# An antibody Fv against a BON domain-containing protein

Target, a BON domain-containing protein from an Armatimonadota bacterium: MVDVATEAMIHARLAENPRLDAEEIEASVYGPRVVLRGRVRTQREREEAEAAVRQMRGVEQVDNRLVVTGEPI

Starting Fv: VH: EVQLVESGGGLVQPGGSLRLSCATSGFTFKLYLMSWVRQPPGKALEWLGFILGFAKSATTEYSASVKGRFSISRDNSQSILYLQMNTLRAEDSATYYCARAPLWTLAFDYWGQGTSVTVSS VL: DIVMTQSPSSLAVSAGEKVTMSCKSSQSLFHEILDKNLLAWYQQKPGQSPKLLIYWASTRQSGVPDRFTGSGSGTDFTLTINGVQAEDLAVYYCKQQKSLFTFGGGTKLELK

Co-folded model of the target and the binder:
Amino acid sequence: MVDVATEAMIHARLAENPRLDAEEIEASVYGPRVVLRGRVRTQREREEAEAAVRQMRGVEQVDNRLVVTGEPI
Amino acid sequence: EVQLVESGGGLVQPGGSLRLSCATSGFTFKLYLMSWVRQPPGKALEWLGFILGFAKSATTEYSASVKGRFSISRDNSQSILYLQMNTLRAEDSATYYCARAPLWTLAFDYWGQGTSVTVSS
Amino acid sequence: DIVMTQSPSSLAVSAGEKVTMSCKSSQSLFHEILDKNLLAWYQQKPGQSPKLLIYWASTRQSGVPDRFTGSGSGTDFTLTINGVQAEDLAVYYCKQQKSLFTFGGGTKLELK
């Protein structure tokens, strides 16, 4: 199930975190599974994005495909 | 101050095309779902479609009544929402509103003033 | 598609009275992940654009007077106006946003 309401909420949560550039992160929702794609600057940011999604009710799996660009920082 | 201003309405013949614009200001446009809603004279509101503002290809969805004939797009750099209307019919005559929705509520918290479209021979 | 049915289609009341109006959906509007009923109420005064009153079935939008109360869950929702005022003359619409968006047909409120 692609769920636009859940997808929109994920993006809203990511946008609330000032360390993340929500425009560079895409979430796709397939029932209890969320796929994250895009890029972040650091491994911490990659972990923060996943953690934000895992907090959500009904999310059982996160497939984190975010690429860490690493630098320039 | 949040503002949404529709423009581009007018008189058009059946089978014709028209492009509506919604100029926005006072908020971070790209972070909001944007939508078009129409209202024929004396009738109920009818949702037409929405577009998400994510950096990747924007998700669009349409009501069955306009799917295939209408197309929604947005220019995040100029903060403008568009509605391309093709193959217009008399029943498309209405006031057309743009509206924004925060992603966490999906409820239309700000609306434009509307622009009138009349499809008539 | 989710069908939205509003009733009554119109009603007339005197200022100060309590008004209730119904909005029913063909499918549950409860979203398990968001833990919310995805139903909003809008007010449209004559000659004006719609205005958001209630979202998540029962949460008032900022600036909406507390005489407006949304209630209900699942498929049955109610908008209540406790102490109708002259400026409440309008058509009231519910809208579901669980599966695409669909407006109800509206309830027209008239003052005697």

The site centers on the target helix running from Val4 to Ala15. Around it lie the N-terminal residues Met1 to Asp3, an acidic edge from Ala22 to Glu26, and the loop from Met56 to Gly58.

Binder residues carry H: for the heavy chain or L: for the light chain, and target residues have no prefix. Numbering is sequential along each chain. All structures and binding changes here come from computation, with none measured. Each step starts from the parent sequence, the best design so far.

## The heavy-chain loops and CDR-L1

Step 1 combines H:Lys30Ala, H:Phe54Tyr and H:Leu103Tyr, one in each heavy-chain CDR. In the parent, H:Lys30 forms a salt bridge with Glu23, H:Phe54 rests on His11, and H:Leu103 covers Ala8, His11 and Ala12. Relative to the parent sequence, the mutations are predicted to disfavor complex formation, and they are dropped. No reliable pose emerges, so lost charge pairing and crowding at the helix remain only possible causes.

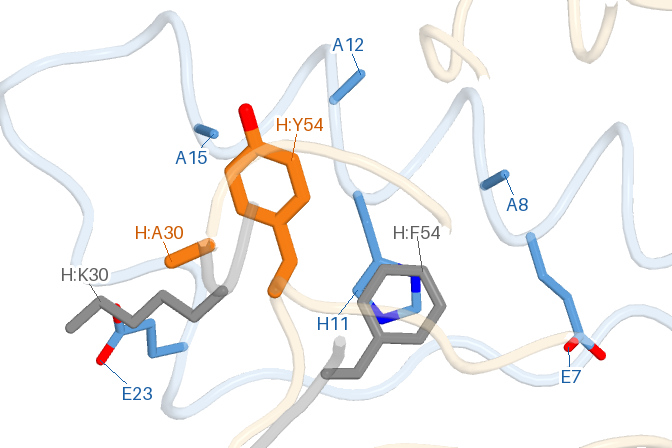
H:Phe54Tyr and H:Lys30Ala near His11, Ala15 and Glu23, with old side chains gray, new ones orange and target residues blue. These views use one predicted model apiece and draw its polar contacts as dashes; a bond that most other predictions lack is treated as absent in the text.

Step 2 makes L:Glu32Asn in CDR-L1, where the glutamate grazes Arg57. Per the model, binding moves neither up nor down appreciably, and the parent stays. Asparagine grazes Arg57 too, suggesting that this charge contributes little here.

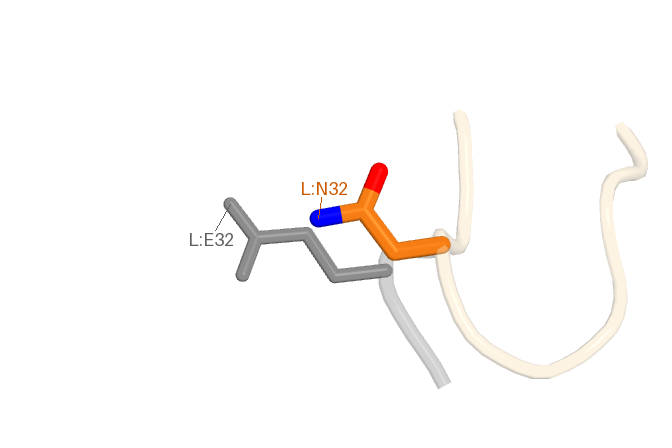
L:Glu32Asn, with no target residue close enough to be drawn.

Step 3 joins H:Leu103Tyr with L:Asp35Ser and L:Leu38Met in CDR-L1. H:Leu103 lies on the helix, L:Asp35 has no persistent contact, and L:Leu38 just reaches Ala5. The computed binding call is weakened, and the set is discarded. The pose is again uncertain. The tyrosine shared with step 1 is a suspect, but neither step isolates it.

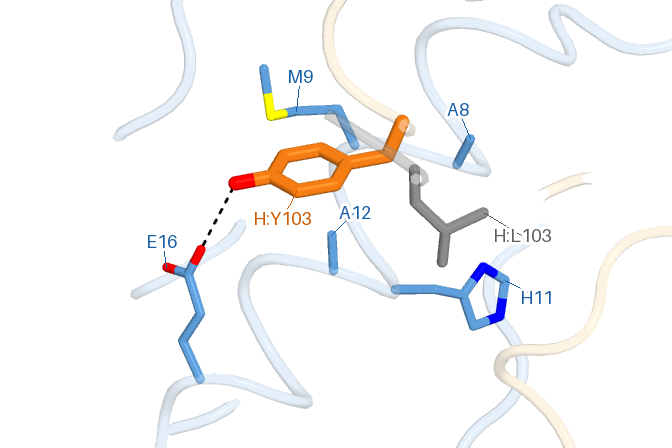
H:Leu103Tyr beside Ala8, His11 and Ala12.

## CDR-H2 between the helix and the acidic edge

Step 4 makes H:Phe54Val, replacing the ring that rests on His11. The variant is set against the parent sequence, and its predicted binding is superior, so it becomes the new parent. Valine keeps His11 and adds Ala15 and Ala22. H:Lys56 gains a backbone-to-backbone hydrogen bond with Glu23 and a salt bridge with Glu24, and H:Leu52 reaches Val4, while H:Trp104 loses Ala12. The smaller side chain probably lets CDR-H2 settle against the acidic edge.

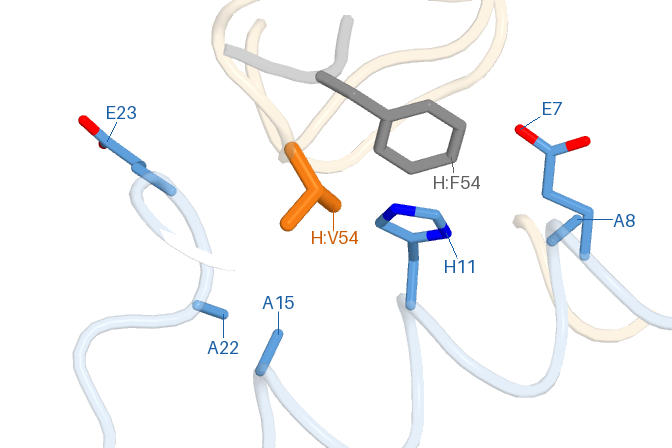
H:Phe54Val among His11, Ala15, Ala22 and Glu23.

Step 5 combines H:Ala55Val, L:Ile33Val and L:Leu100Ile. H:Ala55 brushes His11, Ala22, Glu23 and Ile25; L:Ile33 lies against Thr6, Arg57 and Gly58; and L:Leu100 in CDR-L3 makes no lasting contact. With these mutations, modelled affinity falls, and the parent is kept. H:Val55 meets His11 and Glu26, L:Val33 trades Gly58 for Met56, and L:Ile100 stays unengaged. H:Ser57 gains a hydrogen bond to Glu26, but H:Lys56 loses its backbone bond to Glu23, so extra bulk at H:55 may displace the loop.

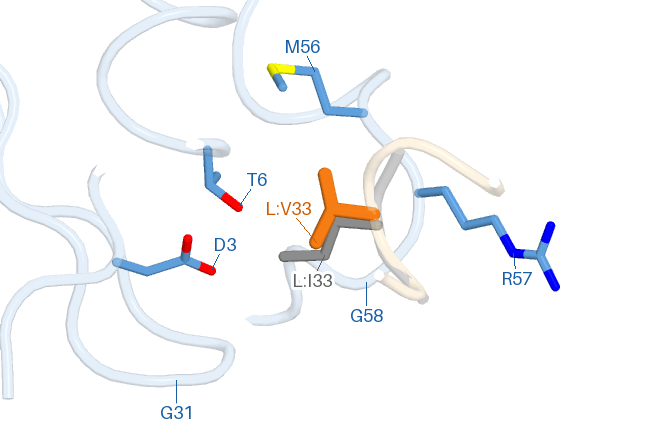
L:Ile33Val near Thr6, Met56, Arg57 and Gly58.

Step 6 makes H:Thr59Ser in CDR-H2, where threonine hydrogen-bonds to Glu7. In simulations of the complex, the variant is predicted to bind less favorably than the parent sequence, so threonine stays. Serine retains a hydroxyl yet hardly reaches Glu7. Threonine's methyl group may help orient the side chain or support the loop.

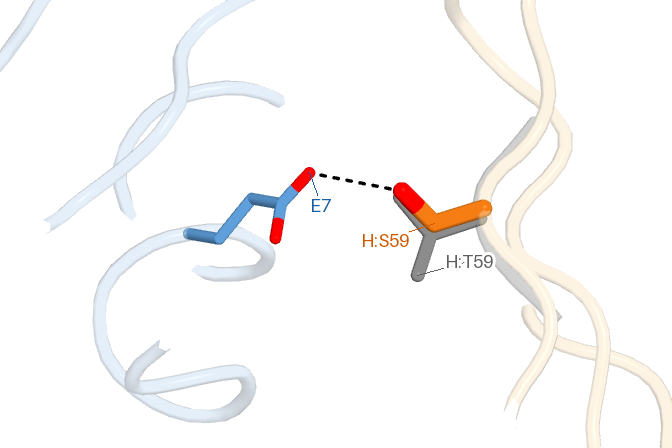
H:Thr59Ser beside Glu7.

## The helix face and the Met56 loop

Step 7 combines H:Trp104Thr, L:His31Phe and L:Ile33Val. H:Trp104 in CDR-H3 only skims Met9, L:His31 hydrogen-bonds to Asp3 and Thr6, and L:Ile33 contacts Thr6, Arg57 and Gly58. Relative to the parent sequence, the mutations seem to favor complex formation in the model, and all are carried forward. H:Thr104 sits against Met9, L:Phe31 against Ala5 and Thr6, and L:Val33 against Met56. Better nonpolar fit plausibly outweighs the lost hydrogen bonds, although no single mutation can be credited.

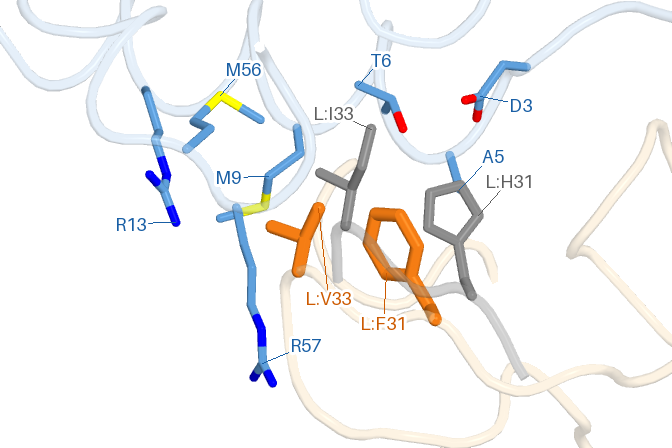
L:Ile33Val and L:His31Phe near Asp3, Ala5, Thr6 and Met56.

Step 8 pairs H:Phe50Leu with H:Leu103Phe. H:Phe50 in CDR-H2 contacts Val4, and H:Leu103 covers Ala8, His11 and Ala12. Per the model, binding moves downward, and the pair is dropped. Both new residues keep the same partners, but H:Val54 loses His11, Ala15 and Ala22. A ring at H:103 may crowd CDR-H2 off the target, which would also fit the tyrosine variants.

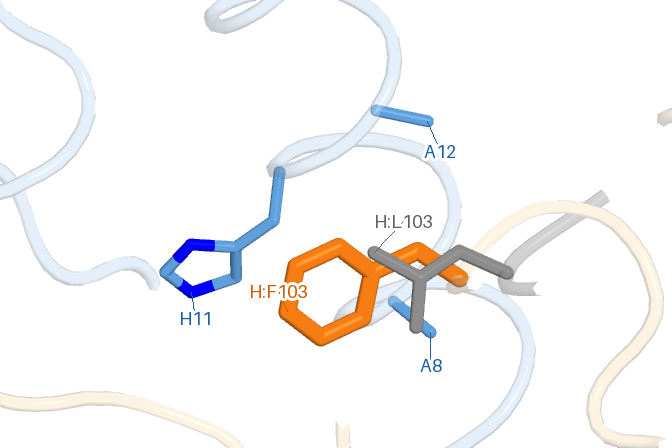
H:Leu103Phe against Ala8, His11 and Ala12.

Step 9 combines H:Lys30Asn, H:Ala55Gln and L:Val33His. H:Lys30 pairs with Glu23, H:Ala55 lightly touches His11 and the acidic edge, and L:Val33 rests on Met56. The predicted binding call is weakened, leaving the parent in place. L:His33 hydrogen-bonds to Thr6 and the Arg57 backbone, and H:Gln55 contacts His11. These gains apparently fail to offset the losses: H:Asn30 cannot form the salt bridge, L:33 leaves Met56, and H:Val54 leaves Ala15.

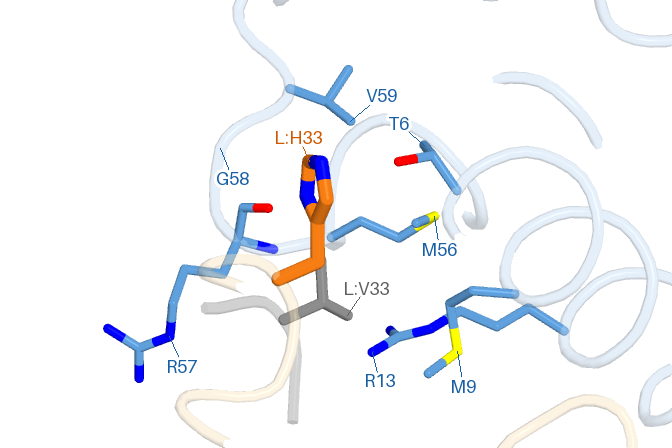
L:Val33His near Thr6, Met56, Arg57 and Gly58.

## The target's N-terminus

Step 10 combines L:Gln27Glu, L:Leu38Thr and L:Ser99Tyr. L:Gln27 in CDR-L1 grazes Met1, L:Leu38 grazes Ala5, and L:Ser99 in CDR-L3 lies against Met1. Set against the parent sequence, the variant has far inferior predicted binding and is discarded. The model gives no dependable pose, so contacts cannot explain the drop.

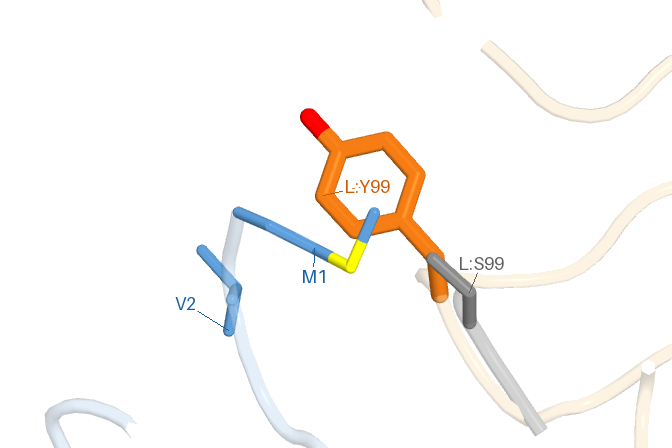
L:Ser99Tyr beside Met1 and Val2.

Step 11 pairs H:Phe50Met with L:Ser99Tyr, whose old residues contact Val4 and Met1, respectively. Through this pair the binder's predicted affinity rises, and both mutations enter the parent sequence. L:Tyr99 stays on Met1, joined by framework residue L:Ile2. H:Met50 scarcely reaches Val4, but H:Leu106 gains Val4 and Ala8, while H:Thr59 loses its hydrogen bond to Glu7. The pair may let the helix seat more closely against CDR-H3. Since tyrosine is accommodated here, the drop in step 10 probably involves its companion mutations.

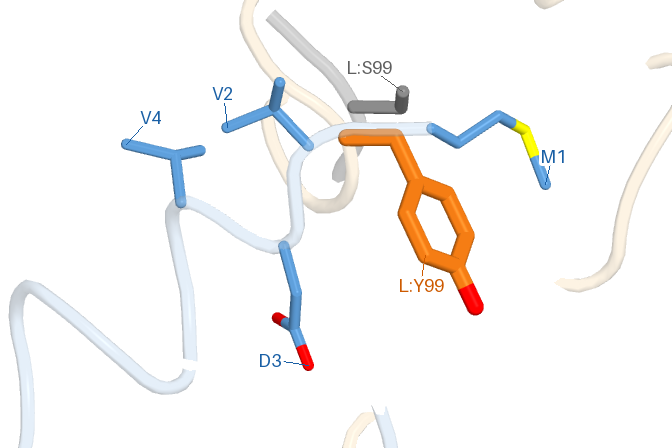
L:Ser99Tyr alongside Met1, Val2, Asp3 and Val4.

Step 12 combines H:Thr59Gly, L:Gln27Phe and L:Tyr99Met. H:Thr59 now only brushes Glu7 and Glu26, while both light-chain residues lie against Met1. From simulations, the variant is expected to bind less favorably, and the parent stays. H:Gly59 and L:Phe27 make no stable contact, L:Met99 touches Met1 and Asp3, and H:Val54 loses Ala15. A more flexible CDR-H2 or poorer enclosure of Met1 could be responsible.

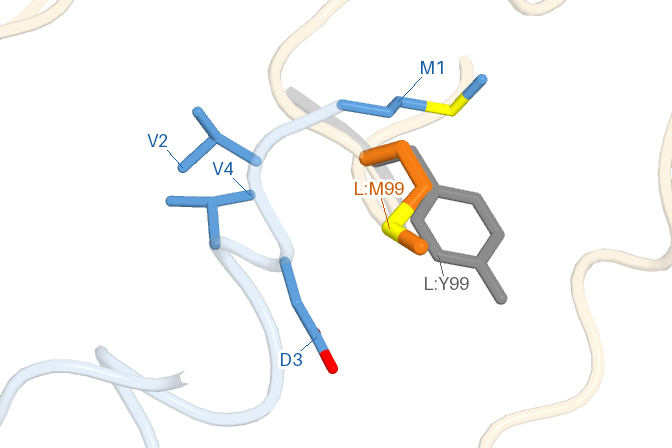
L:Tyr99Met near Met1, Val2 and Asp3.

## The acidic edge and the start of the helix

Step 13 combines H:Gly53Glu, H:Ser57Met and L:Phe31Met. H:Gly53 skims His11, H:Ser57 hydrogen-bonds to Glu26, and L:Phe31 covers Ala5, Thr6 and Met9. Relative to the parent sequence, the set is predicted to strongly disfavor complex formation and is dropped. L:Met31 keeps the same partners, but H:Glu53 finds none and H:Met57 loses the hydrogen bond. H:Val54 also leaves Ala15 and Ala22, and H:Lys56 loses its backbone bond, pointing to a disturbed CDR-H2 as the likely cause.

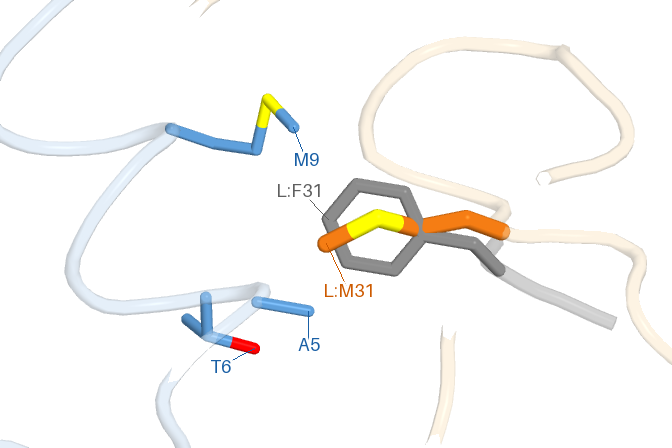
L:Phe31Met against Ala5, Thr6 and Met9.

Step 14 combines H:Lys30Glu, H:Ser57Leu and L:Tyr99Met, whose old residues engage Glu23, Glu26 and Met1, respectively. Per the model, binding moves sharply downward, and the parent is retained. H:Glu30 loses the salt bridge, H:Leu57 touches Glu26 without a hydrogen bond, and L:Met99 spreads over Met1 to Asp3. Framework residue H:Glu61 also ends up near Glu7. Charge repulsion and lost polar pairing are plausible causes.

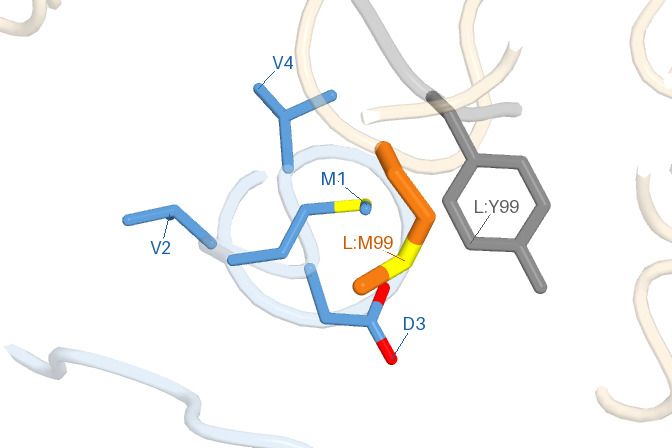
L:Tyr99Met beside the segment from Met1 to Val4.

Step 15 makes H:Leu106Arg in CDR-H3, where leucine covers Val4, Ala5 and Ala8. The computed binding call is greatly weakened, so leucine stays. Arginine keeps only Ala5, and light-chain contacts with Met1, Met56 and Arg57 are lost, although H:Thr59 regains its bond to Glu7. A long, charged side chain probably cannot be buried on this nonpolar patch without shifting the whole Fv.

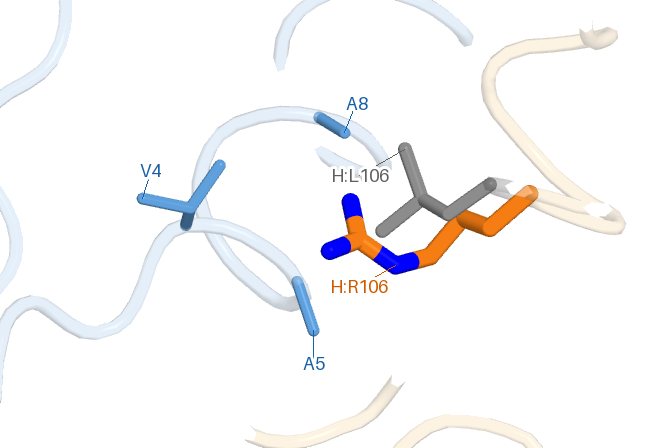
H:Leu106Arg beside Val4, Ala5 and Ala8.

## The whole interface

The best design is the one from step 11, predicted to bind far better than the start. It carries H:Phe50Met, H:Phe54Val, H:Trp104Thr, L:His31Phe, L:Ile33Val and L:Ser99Tyr.

Final Fv: VH: EVQLVESGGGLVQPGGSLRLSCATSGFTFKLYLMSWVRQPPGKALEWLGMILGVAKSATTEYSASVKGRFSISRDNSQSILYLQMNTLRAEDSATYYCARAPLTTLAFDYWGQGTSVTVSS VL: DIVMTQSPSSLAVSAGEKVTMSCKSSQSLFFEVLDKNLLAWYQQKPGQSPKLLIYWASTRQSGVPDRFTGSGSGTDFTLTINGVQAEDLAVYYCKQQKYLFTFGGGTKLELK

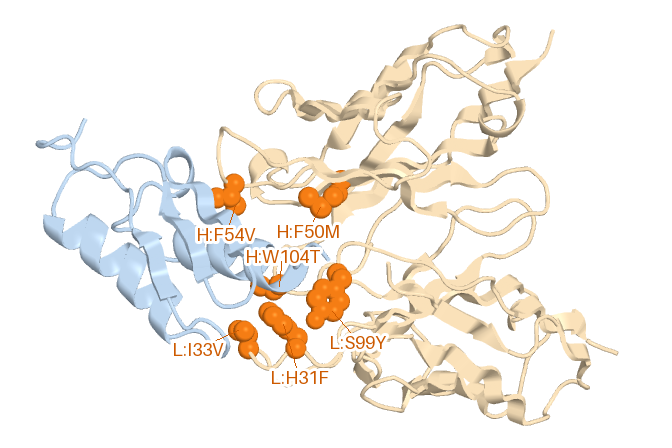
The final complex, with the target pale blue, the binder pale orange and side chains that differ from the start as orange spheres.

The predictions favor closely fitting, mostly nonpolar cover for the helix: leucines at H:103 and H:106, threonine at H:104 against Met9, and phenylalanine at L:31. At the margins, they favor L:Val33 on Met56 and L:Tyr99 on Met1, the latter together with H:Met50. The substitutions in this group are supported only in combination. Backbone hydrogen bonds from L:Lys98 and L:Leu100 hold the target's N-terminal stretch, and L:Asp35 pairs with Arg57.

Toward the acidic edge, the predictions favor compact valine at H:54, the only gain traced to a single mutation. Around it they favor positive or hydrogen-bonding partners, with H:Lys30 for Glu23, H:Lys56 for Glu24 and H:Ser57 for Glu26, and they prefer threonine at H:59.

The clearest things to avoid are arginine at H:106 and trimming H:Thr59. Combined mutations also argue, less directly, against aromatic rings at H:103, larger side chains at H:53, H:55 and H:57, and removing or reversing the charge at H:30.